A nanobody against a bacterial CspA-family stress protein

Our target is a bacterial stress protein of the CspA family: MATGKVKWFNESKGFGFISPSDGSADVFVHFSAIASDGGYRTLAEGQSVKYEVESGPKGPQATNVTPT

Our starting binder is a nanobody: QVQLVESGGGSVQAGGSLRLSCAASGNTDSIDSMGWFRQGPGKEREGVASILILAGKPYYTDSVKGRFTISQDNAKNTIYLQMNSLKPEDTAMYFCAGTDEPIYSEPTAGDFDYWGRGTQVTVSS

Predicted starting complex, target first:
């Protein structure tokens, strides 16, 4: 479980980056990784989130991203 | 349809510098990542650097970190590779590549769909 702030998120492309709280490298986030209870899957710049990091073929990415 | 055209290759003494350019044309709005690859004689094509266009985020293979810099001019649909402190082992055909997907790690050739014809870089000792 990691925490961070959304660095930016582009709604039309559906992806962005999270700046981790521990100062490590920014983590890629796709809109499909945003936890949803039926709401629109987007993130706002500066929004605090919790997430997990998983390794993928295109690089590490955030999963289970939820606002905090 | 995307076309990629490299330029800036040439011959240089070890320790020298070169700057490569890659201009993209055609349906470039779909491109999310661009990068540079190289292939030396008898070797497999290897990634050098990539850039995630929307973020301006560069990624490098370890062998070029600190020596090479990838950059972009989005108004011209062009990326660059500034190559400093060149070594004979940097001798290769350098290819520009692009893809319609965001790549957020070191470039791997299998992730890229569009390719230029390449430009030769030769570093003599």
């Amino acid at each position: 479980m990691a925490t961070g702030k959304v660095k930016w998120f582009n709604e039309s492309k559906g992806f962005g980056f999270i700046s981790p709280s521990d100062g490590s490298a920014d983590v890629f986030v796709h809109f499909s990784a945003i936890a949803s209870d039926g709401g629109y899957r987007t993130l706002a710049e500066g929004q605090s989130v919790k997430y997990e990091v998983e390794s993928g073929p295109k690089g590490p990415q955030a999963t289970n991203v939820t606002p905090t | 349809q995307v076309q990629l055209v490299e330029s800036g290759g040439g011959s240089v003494q070890a320790g020298g510098s070169l700057r490569l350019s890659c201009a993209a044309s055609g349906n470039t709005d779909s491109i999310d990542s661009m990068g540079w690859f190289r292939q030396g004689p008898g070797k497999e094509r290897e990634g050098v650097a990539s850039i995630l266009i929307l973020a301006g985020k560069p990624y490098y293979t370890d062998s070029v970190k600190g020596r090479f810099t990838i950059s972009q001019d989005n108004a011209k649909n062009t990326i660059y590779l500034q190559m400093n402190s060149l070594k004979p082992e940097d001798t290769a055909m350098y290819f520009c590549a692009g893809t319609d997907e965001p790549i957020y790690s070191e470039p791997t050739a299998g992730d890229f769909d569009y390719w230029g014809r390449g430009t030769q870089v030769t570093v003599s000792s």

The site is a patch of strands carrying the target's Trp8, Asn10, Phe15, Phe17, Phe28, Pro60 and Gln61, bordered by Lys13 and a loop running from Pro57 to Gly59. The nanobody meets Lys13 with CDR1, the region around Trp8 and Phe17 with CDR2, and Phe28 and the Lys58 loop with CDR3. We number each chain sequentially, without an antibody numbering scheme. Every structure and binding effect here is computed, not measured.

We begin with P102V, and per the model, binding moves downward from the starting design. The binder's Pro102, in CDR3, rests against the target's Phe15 and Phe28, while the valine variant has no reliable pose. Proline may both fit these rings and hold the loop in shape. We keep it.

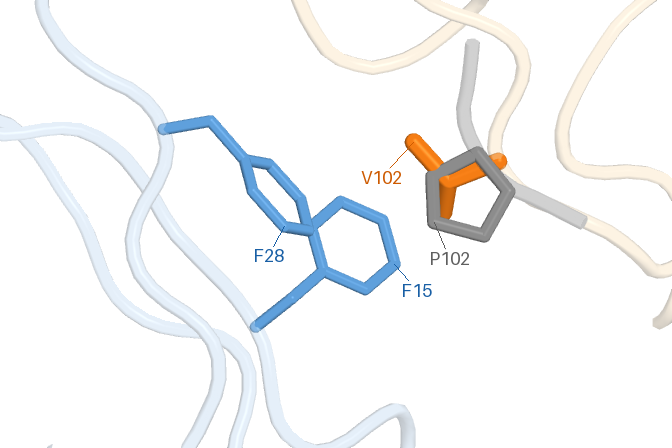
P102V beside the target's Phe15 and Phe28, with the old side chain gray, the new one orange and target residues blue. These views use one predicted model apiece and draw its polar contacts as dashes; the description keeps to bonds found in a majority of the models.

After D32E + L54S, the interface is plausibly less stable. The binder's Asp32 forms a salt bridge with the target's Lys13, and its Leu54 lies against Trp8, Asn10, Lys13 and Phe15. Small, polar serine would cover that surface poorly, but without a trustworthy pose we cannot divide the blame. Neither substitution stays.

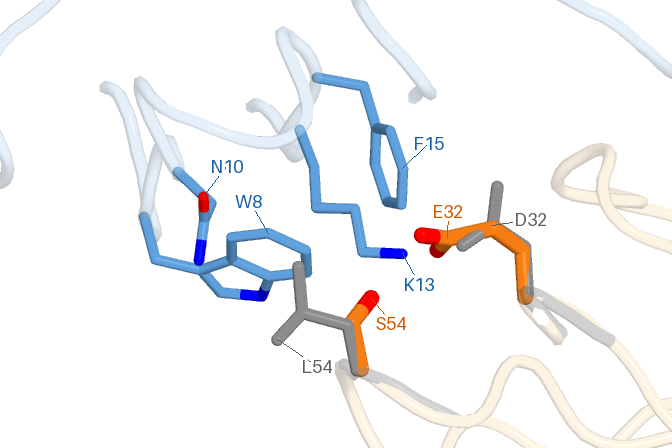
D32E + L54S laid onto the earlier pose, with the target's Trp8, Asn10, Lys13 and Phe15.

Should the binder carry D29E + P102N, its affinity is expected to fall. We lose any dependable placement, so we cannot tell whether the backbone hydrogen bond between binder position 29 and the target's Lys13 survives. Polar asparagine seems a poor partner for the phenylalanines that Pro102 touches, and we discard the pair.

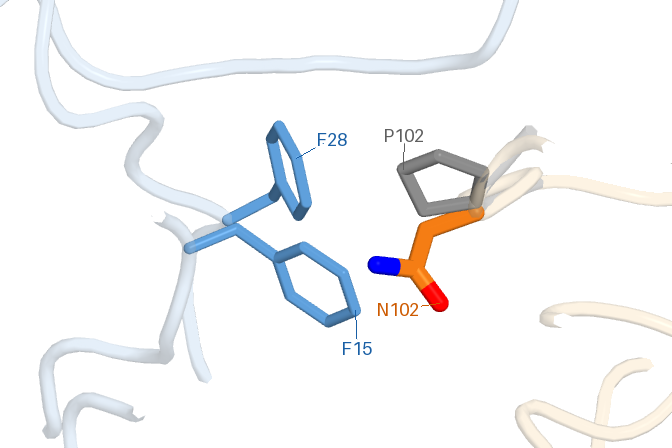
P102N laid onto the earlier pose, with the target's Phe15 and Phe28.

Bearing P102G, the binder is predicted to bind less strongly, again with no settled pose. Glycine removes the ring and frees the backbone. Since valine also falls short, proline probably supplies a shape that hydrophobicity alone cannot replace, and it stays.

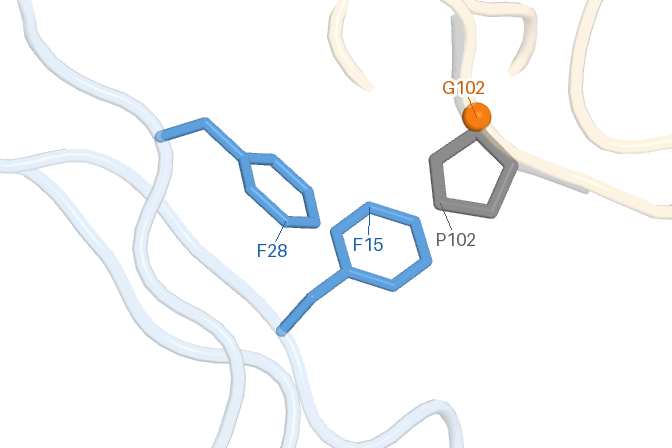
P102G laid onto the earlier pose, with the target's Phe15 and Phe28.

Relative to the best design so far, K57F + Y104E makes a poorer binder in the prediction. The binder's Lys57 touches the target's Phe17 and pairs with Asp26, while its Tyr104 spans Phe28 and the stretch from Lys58 to Gln61. Burying glutamate beside Phe28 could be costly, though the uncertain pose leaves that a guess. We drop both.

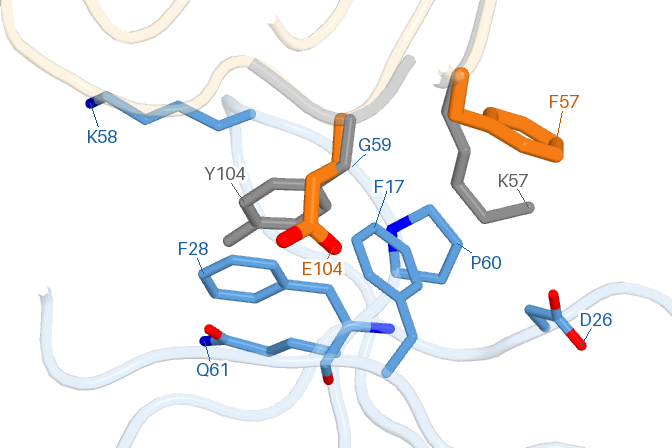
K57F + Y104E laid onto the earlier pose, with the target's Phe17, Asp26, Phe28 and Lys58 through Gln61.

With D32W + I103M, modelled binding goes down, and no convincing pose emerges. Tryptophan cannot reproduce the binder's salt bridge from Asp32 to the target's Lys13, and methionine is more flexible than the isoleucine lying against the target's Lys58. Either could matter, and neither is kept.

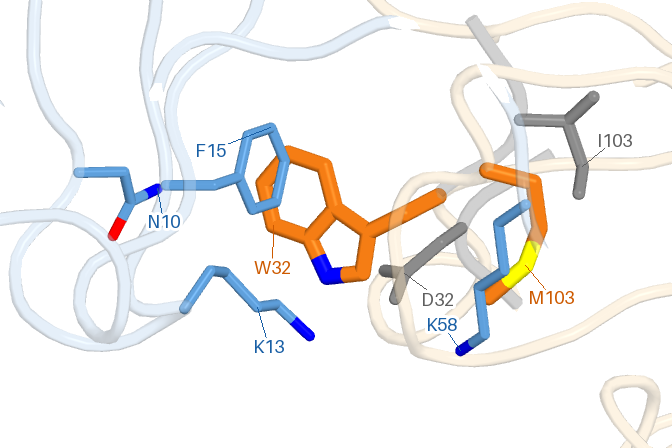
D32W + I103M with the target's Asn10, Lys13, Phe15 and Lys58.

The interface after D111F is plausibly more stable. The binder's Asp111, in CDR3, only grazes the target's Pro57, whereas phenylalanine settles against both Pro57 and Lys58. A proline ring and the carbon stem of a lysine offer nonpolar surface, which likely suits an aromatic ring. This becomes the best design so far.

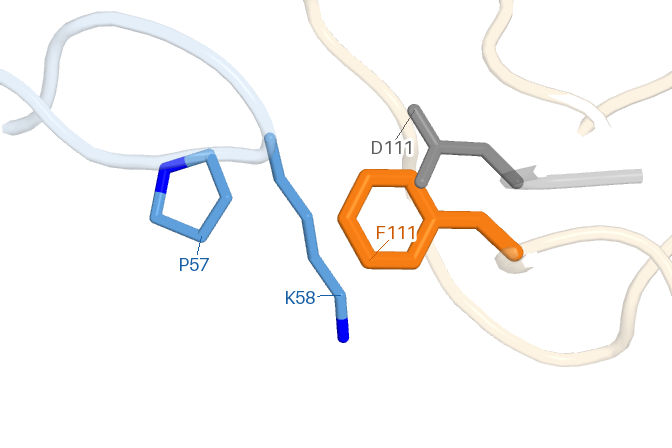
D111F with the target's Pro57 and Lys58.

If the binder carries I103V, its predicted affinity falls. Valine is one carbon shorter and scarcely reaches the target's Lys58, and the binder's neighbouring Tyr104 no longer packs against Gln61. The extra reach appears to matter, so isoleucine remains.

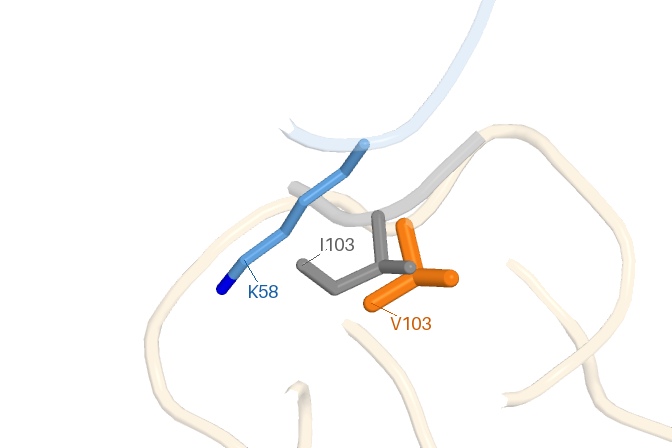
I103V with the target's Lys58.

With A55P + Y104L, the binder is expected to bind more strongly. Proline touches the target's Trp8 and Phe17, as alanine did. Leucine keeps Phe28, Gly59 and the backbone hydrogen bond to Lys58, but gives up tyrosine's wider packing and its hydrogen bond to Gln61. Elsewhere, the binder's Leu52 leaves Phe15, its Lys57 loses the salt bridge to Asp26, and its Ser105 loses a backbone hydrogen bond to Lys58. These contacts do not explain the gain, although proline might stiffen CDR2. We carry both forward.

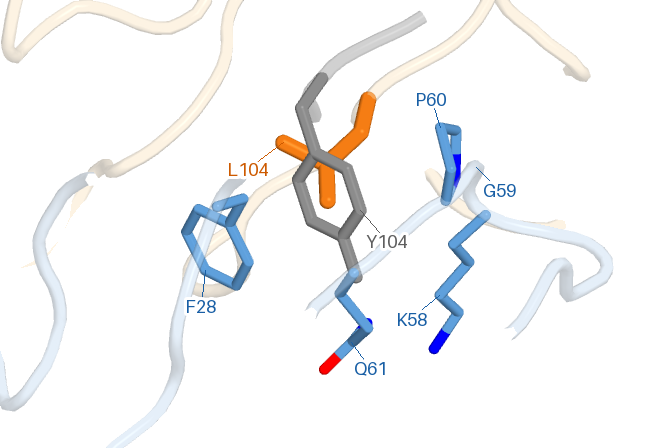
Y104L with the target's Phe28 and Lys58 through Gln61.

Against that design, D32E + I103M gives a far poorer binder in the model. Glutamate still pairs with the target's Lys13, and methionine still touches Lys58. The binder's Leu54 gains contact with Lys13, but its Asp29 loses the backbone hydrogen bond there. Perhaps the longer acid shifts that lysine, though methionine may share the blame. We keep neither.

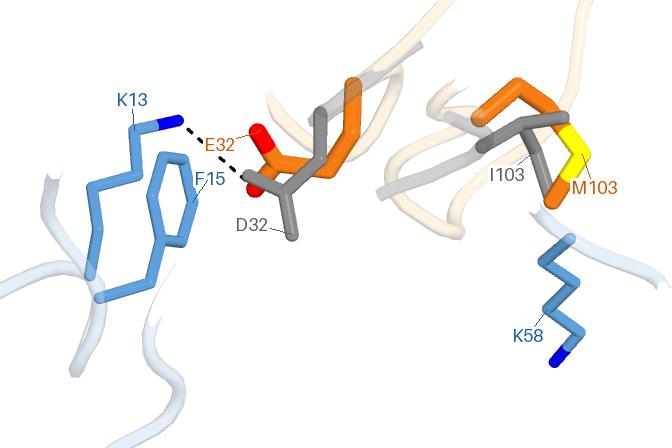
D32E + I103M with the target's Lys13, Phe15 and Lys58.

Per the model, binding after D29E + P102R drops sharply, and the pose becomes unreliable. Arginine puts a long, charged chain where the binder's proline meets the target's Phe15 and Phe28. That fits the other results at position 102, but it leaves the effect of D29E unknown. Both are set aside.

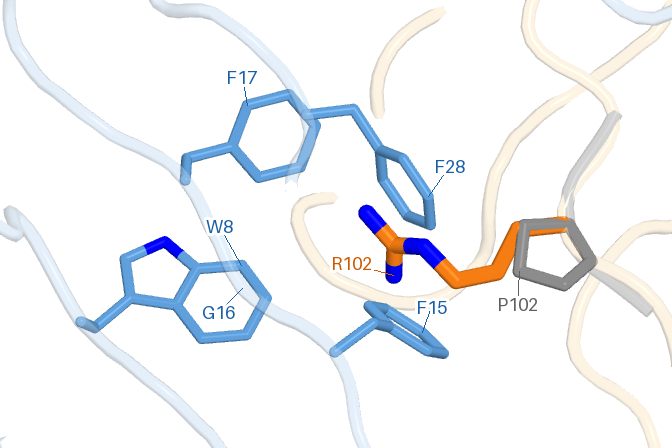
P102R laid onto the earlier pose, with the target's Trp8, Phe15, Gly16, Phe17 and Phe28.

After I103V + L104Y, the interface is plausibly much less stable. Tyrosine regains its broad footprint and its hydrogen bond to the target's Gln61, and the salt bridge to Asp26 returns. Yet valine again falls short of Lys58, while the binder's Leu54 and Pro55 lose Phe15 and Phe17, respectively. A broader footprint in one place may come at a price in another. The pair is dropped.

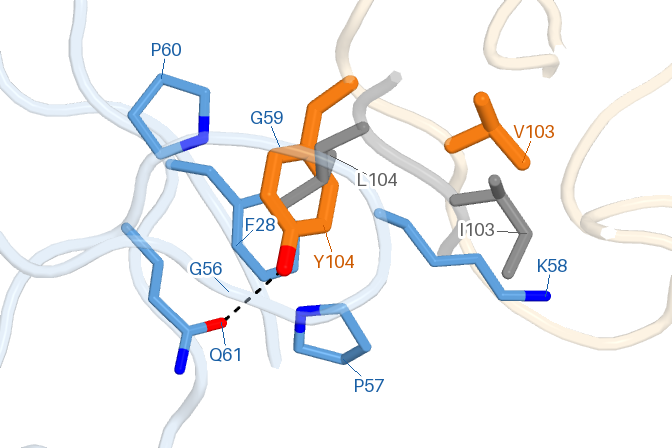
I103V + L104Y with the target's Phe28 and Gly56 through Gln61.

Should the binder carry P55L, its computed affinity falls steeply. Leucine still meets the target's Trp8 and Phe17 and also reaches Lys7, but its neighbours rearrange. The binder's Leu54 trades Asn10 for Lys13, its Lys57 leaves Phe17, and its Leu104 trades Gly59 for Phe17. Since alanine and proline both fit, this position probably needs a compact residue. Proline stays.

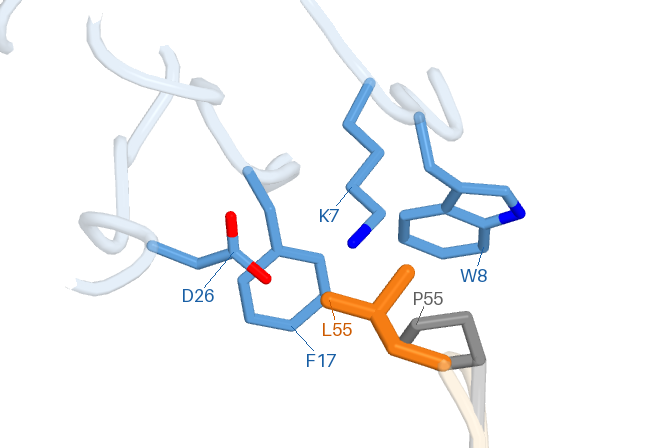
P55L, with the old binder laid onto the new pose, beside the target's Lys7, Trp8, Phe17 and Asp26.

Bearing K57L + S105T, the binder is predicted to bind more strongly. Leucine keeps the contact with the target's Phe17 and removes a charge that had already lost its partner. Threonine, with its added methyl group, packs against the target's Lys58 and Gly59, which serine only brushed. Either or both may help, and together they give our best design so far.

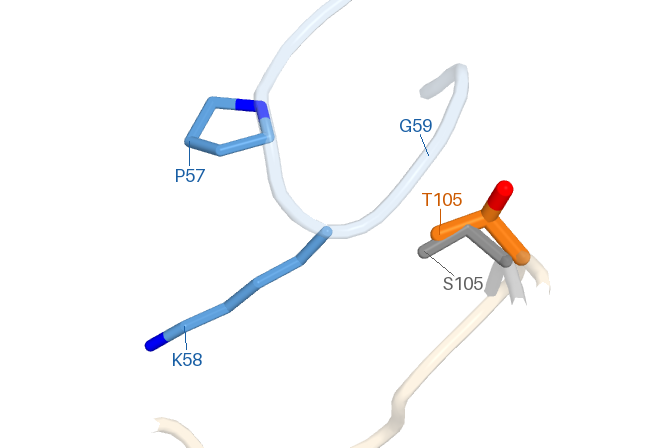
S105T with the target's Pro57, Lys58 and Gly59.

By comparison, S30D + E101K makes a poorer binder in the prediction. Binder position 30 hardly touches the target's Lys13 before or after. At 101, however, glutamate's packing and salt bridge with the target's Lys58 give way to a lysine that makes only glancing contact. Charge reversal is the likelier cause, and we take neither substitution.

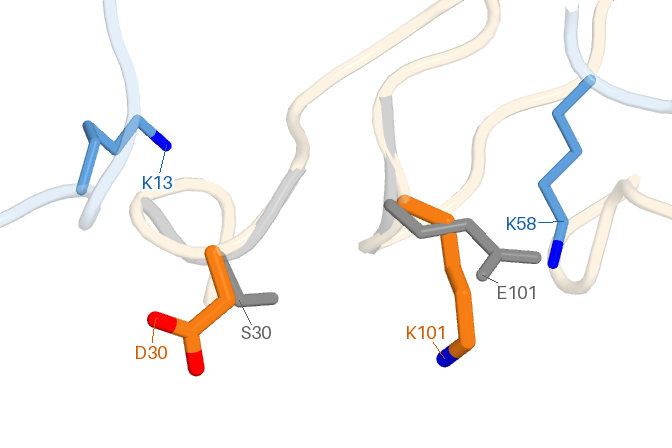
S30D + E101K with the target's Lys13 and Lys58.

With S30E, modelled binding moves neither up nor down to any clear degree. Like serine, glutamate only skims the target's Lys13, and a nearby opposite charge seems to offer little without a real pairing. We keep serine.

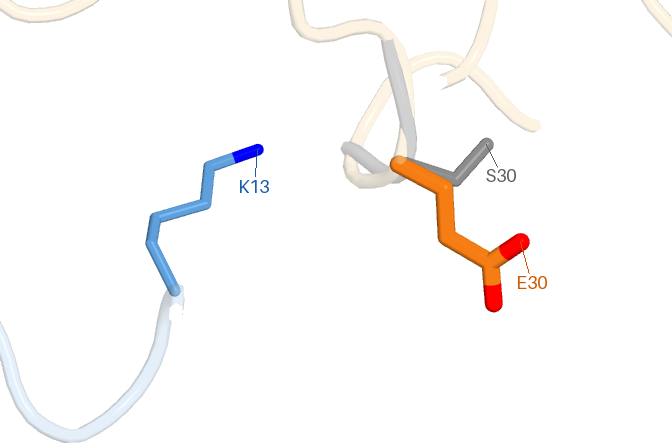
S30E with the target's Lys13.

The interface after L57R + L104Y is plausibly far less stable. Arginine touches the target's Phe17 and forms a salt bridge with Asp26, but brings positive charge close to Lys7. Tyrosine adds packing against Lys58 and Pro60, without a hydrogen bond to Gln61. Repulsion or tyrosine's bulk could be responsible, though the contacts do not settle it. Both leucines remain.

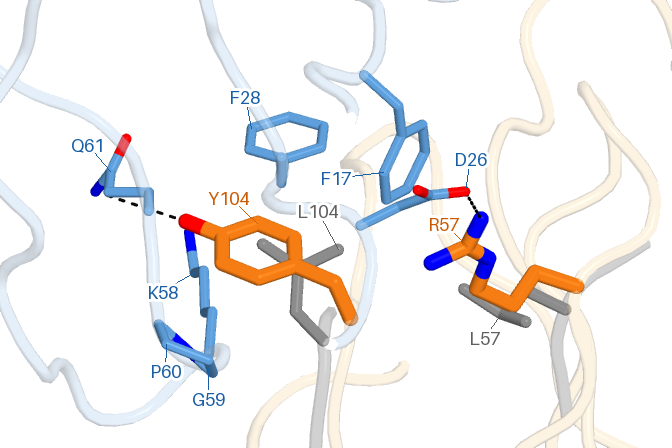
L57R + L104Y with the target's Phe17, Asp26, Phe28 and Lys58 through Gln61.

Should the binder carry I103V + F111D, its affinity is expected to fall. Valine pulls back from the target's Lys58, and aspartate touches Lys58 but gives up Pro57. The binder's Glu101 also loses its packing against Lys58, and its Leu104 leaves Gln61. This agrees with what we saw at each position separately, so we keep neither.

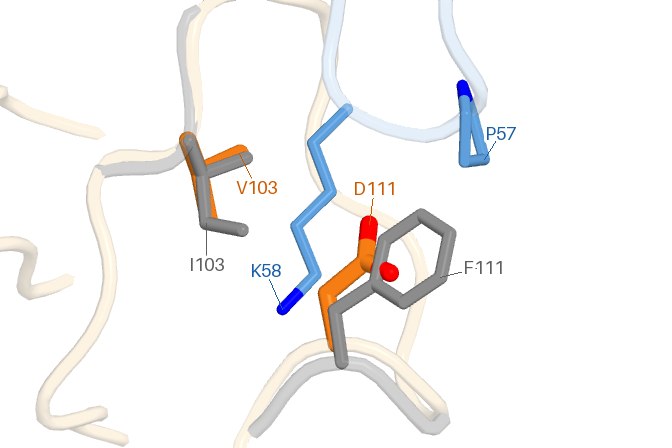
I103V + F111D with the target's Pro57 and Lys58.

The best design overall carries A55P + K57L + Y104L + S105T + D111F. It is predicted to bind far better than the start, with a confidently modelled interface.

Its sequence is: QVQLVESGGGSVQAGGSLRLSCAASGNTDSIDSMGWFRQGPGKEREGVASILILPGLPYYTDSVKGRFTISQDNAKNTIYLQMNSLKPEDTAMYFCAGTDEPILTEPTAGFFDYWGRGTQVTVSS

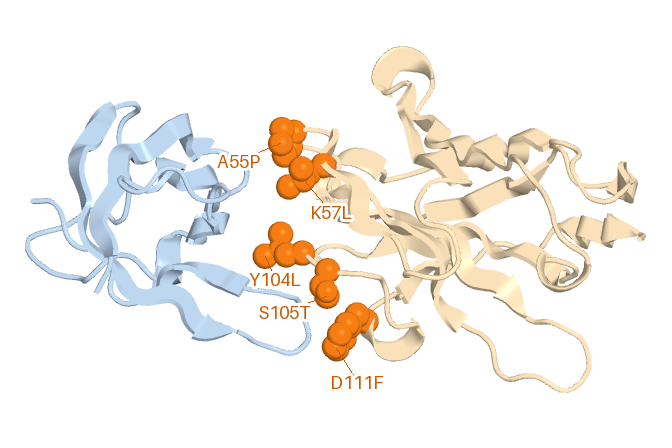
The final complex, with the target pale blue, the binder pale orange and the side chains that differ from the start as orange spheres.

So what does this target want? Over its aromatic patch of Trp8, Phe15, Phe17 and Phe28, the predictions favor nonpolar binder residues of modest size: leucines at 52, 54, 57 and 104, and prolines at 55 and 102. Around the target's Lys58 loop, they favor close packing from Ile103, Thr105 and Phe111, with a backbone hydrogen bond from Leu104. At the edges, they favor keeping Asp32 and Glu101 paired with the target's Lys13 and Lys58, along with the backbone hydrogen bond from Asp29 to Lys13.

The evidence is clearest for Pro102, Ile103, Phe111 and a compact residue at 55, where single substitutions were compared. The other preferences rest on paired changes or on contacts alone. The predictions argue against replacing Pro102, shortening Ile103, putting leucine at 55 or placing positive charge at 101. They also warn against judging by contacts alone, since both variants that restore tyrosine's broader footprint at 104 are predicted to bind much less strongly.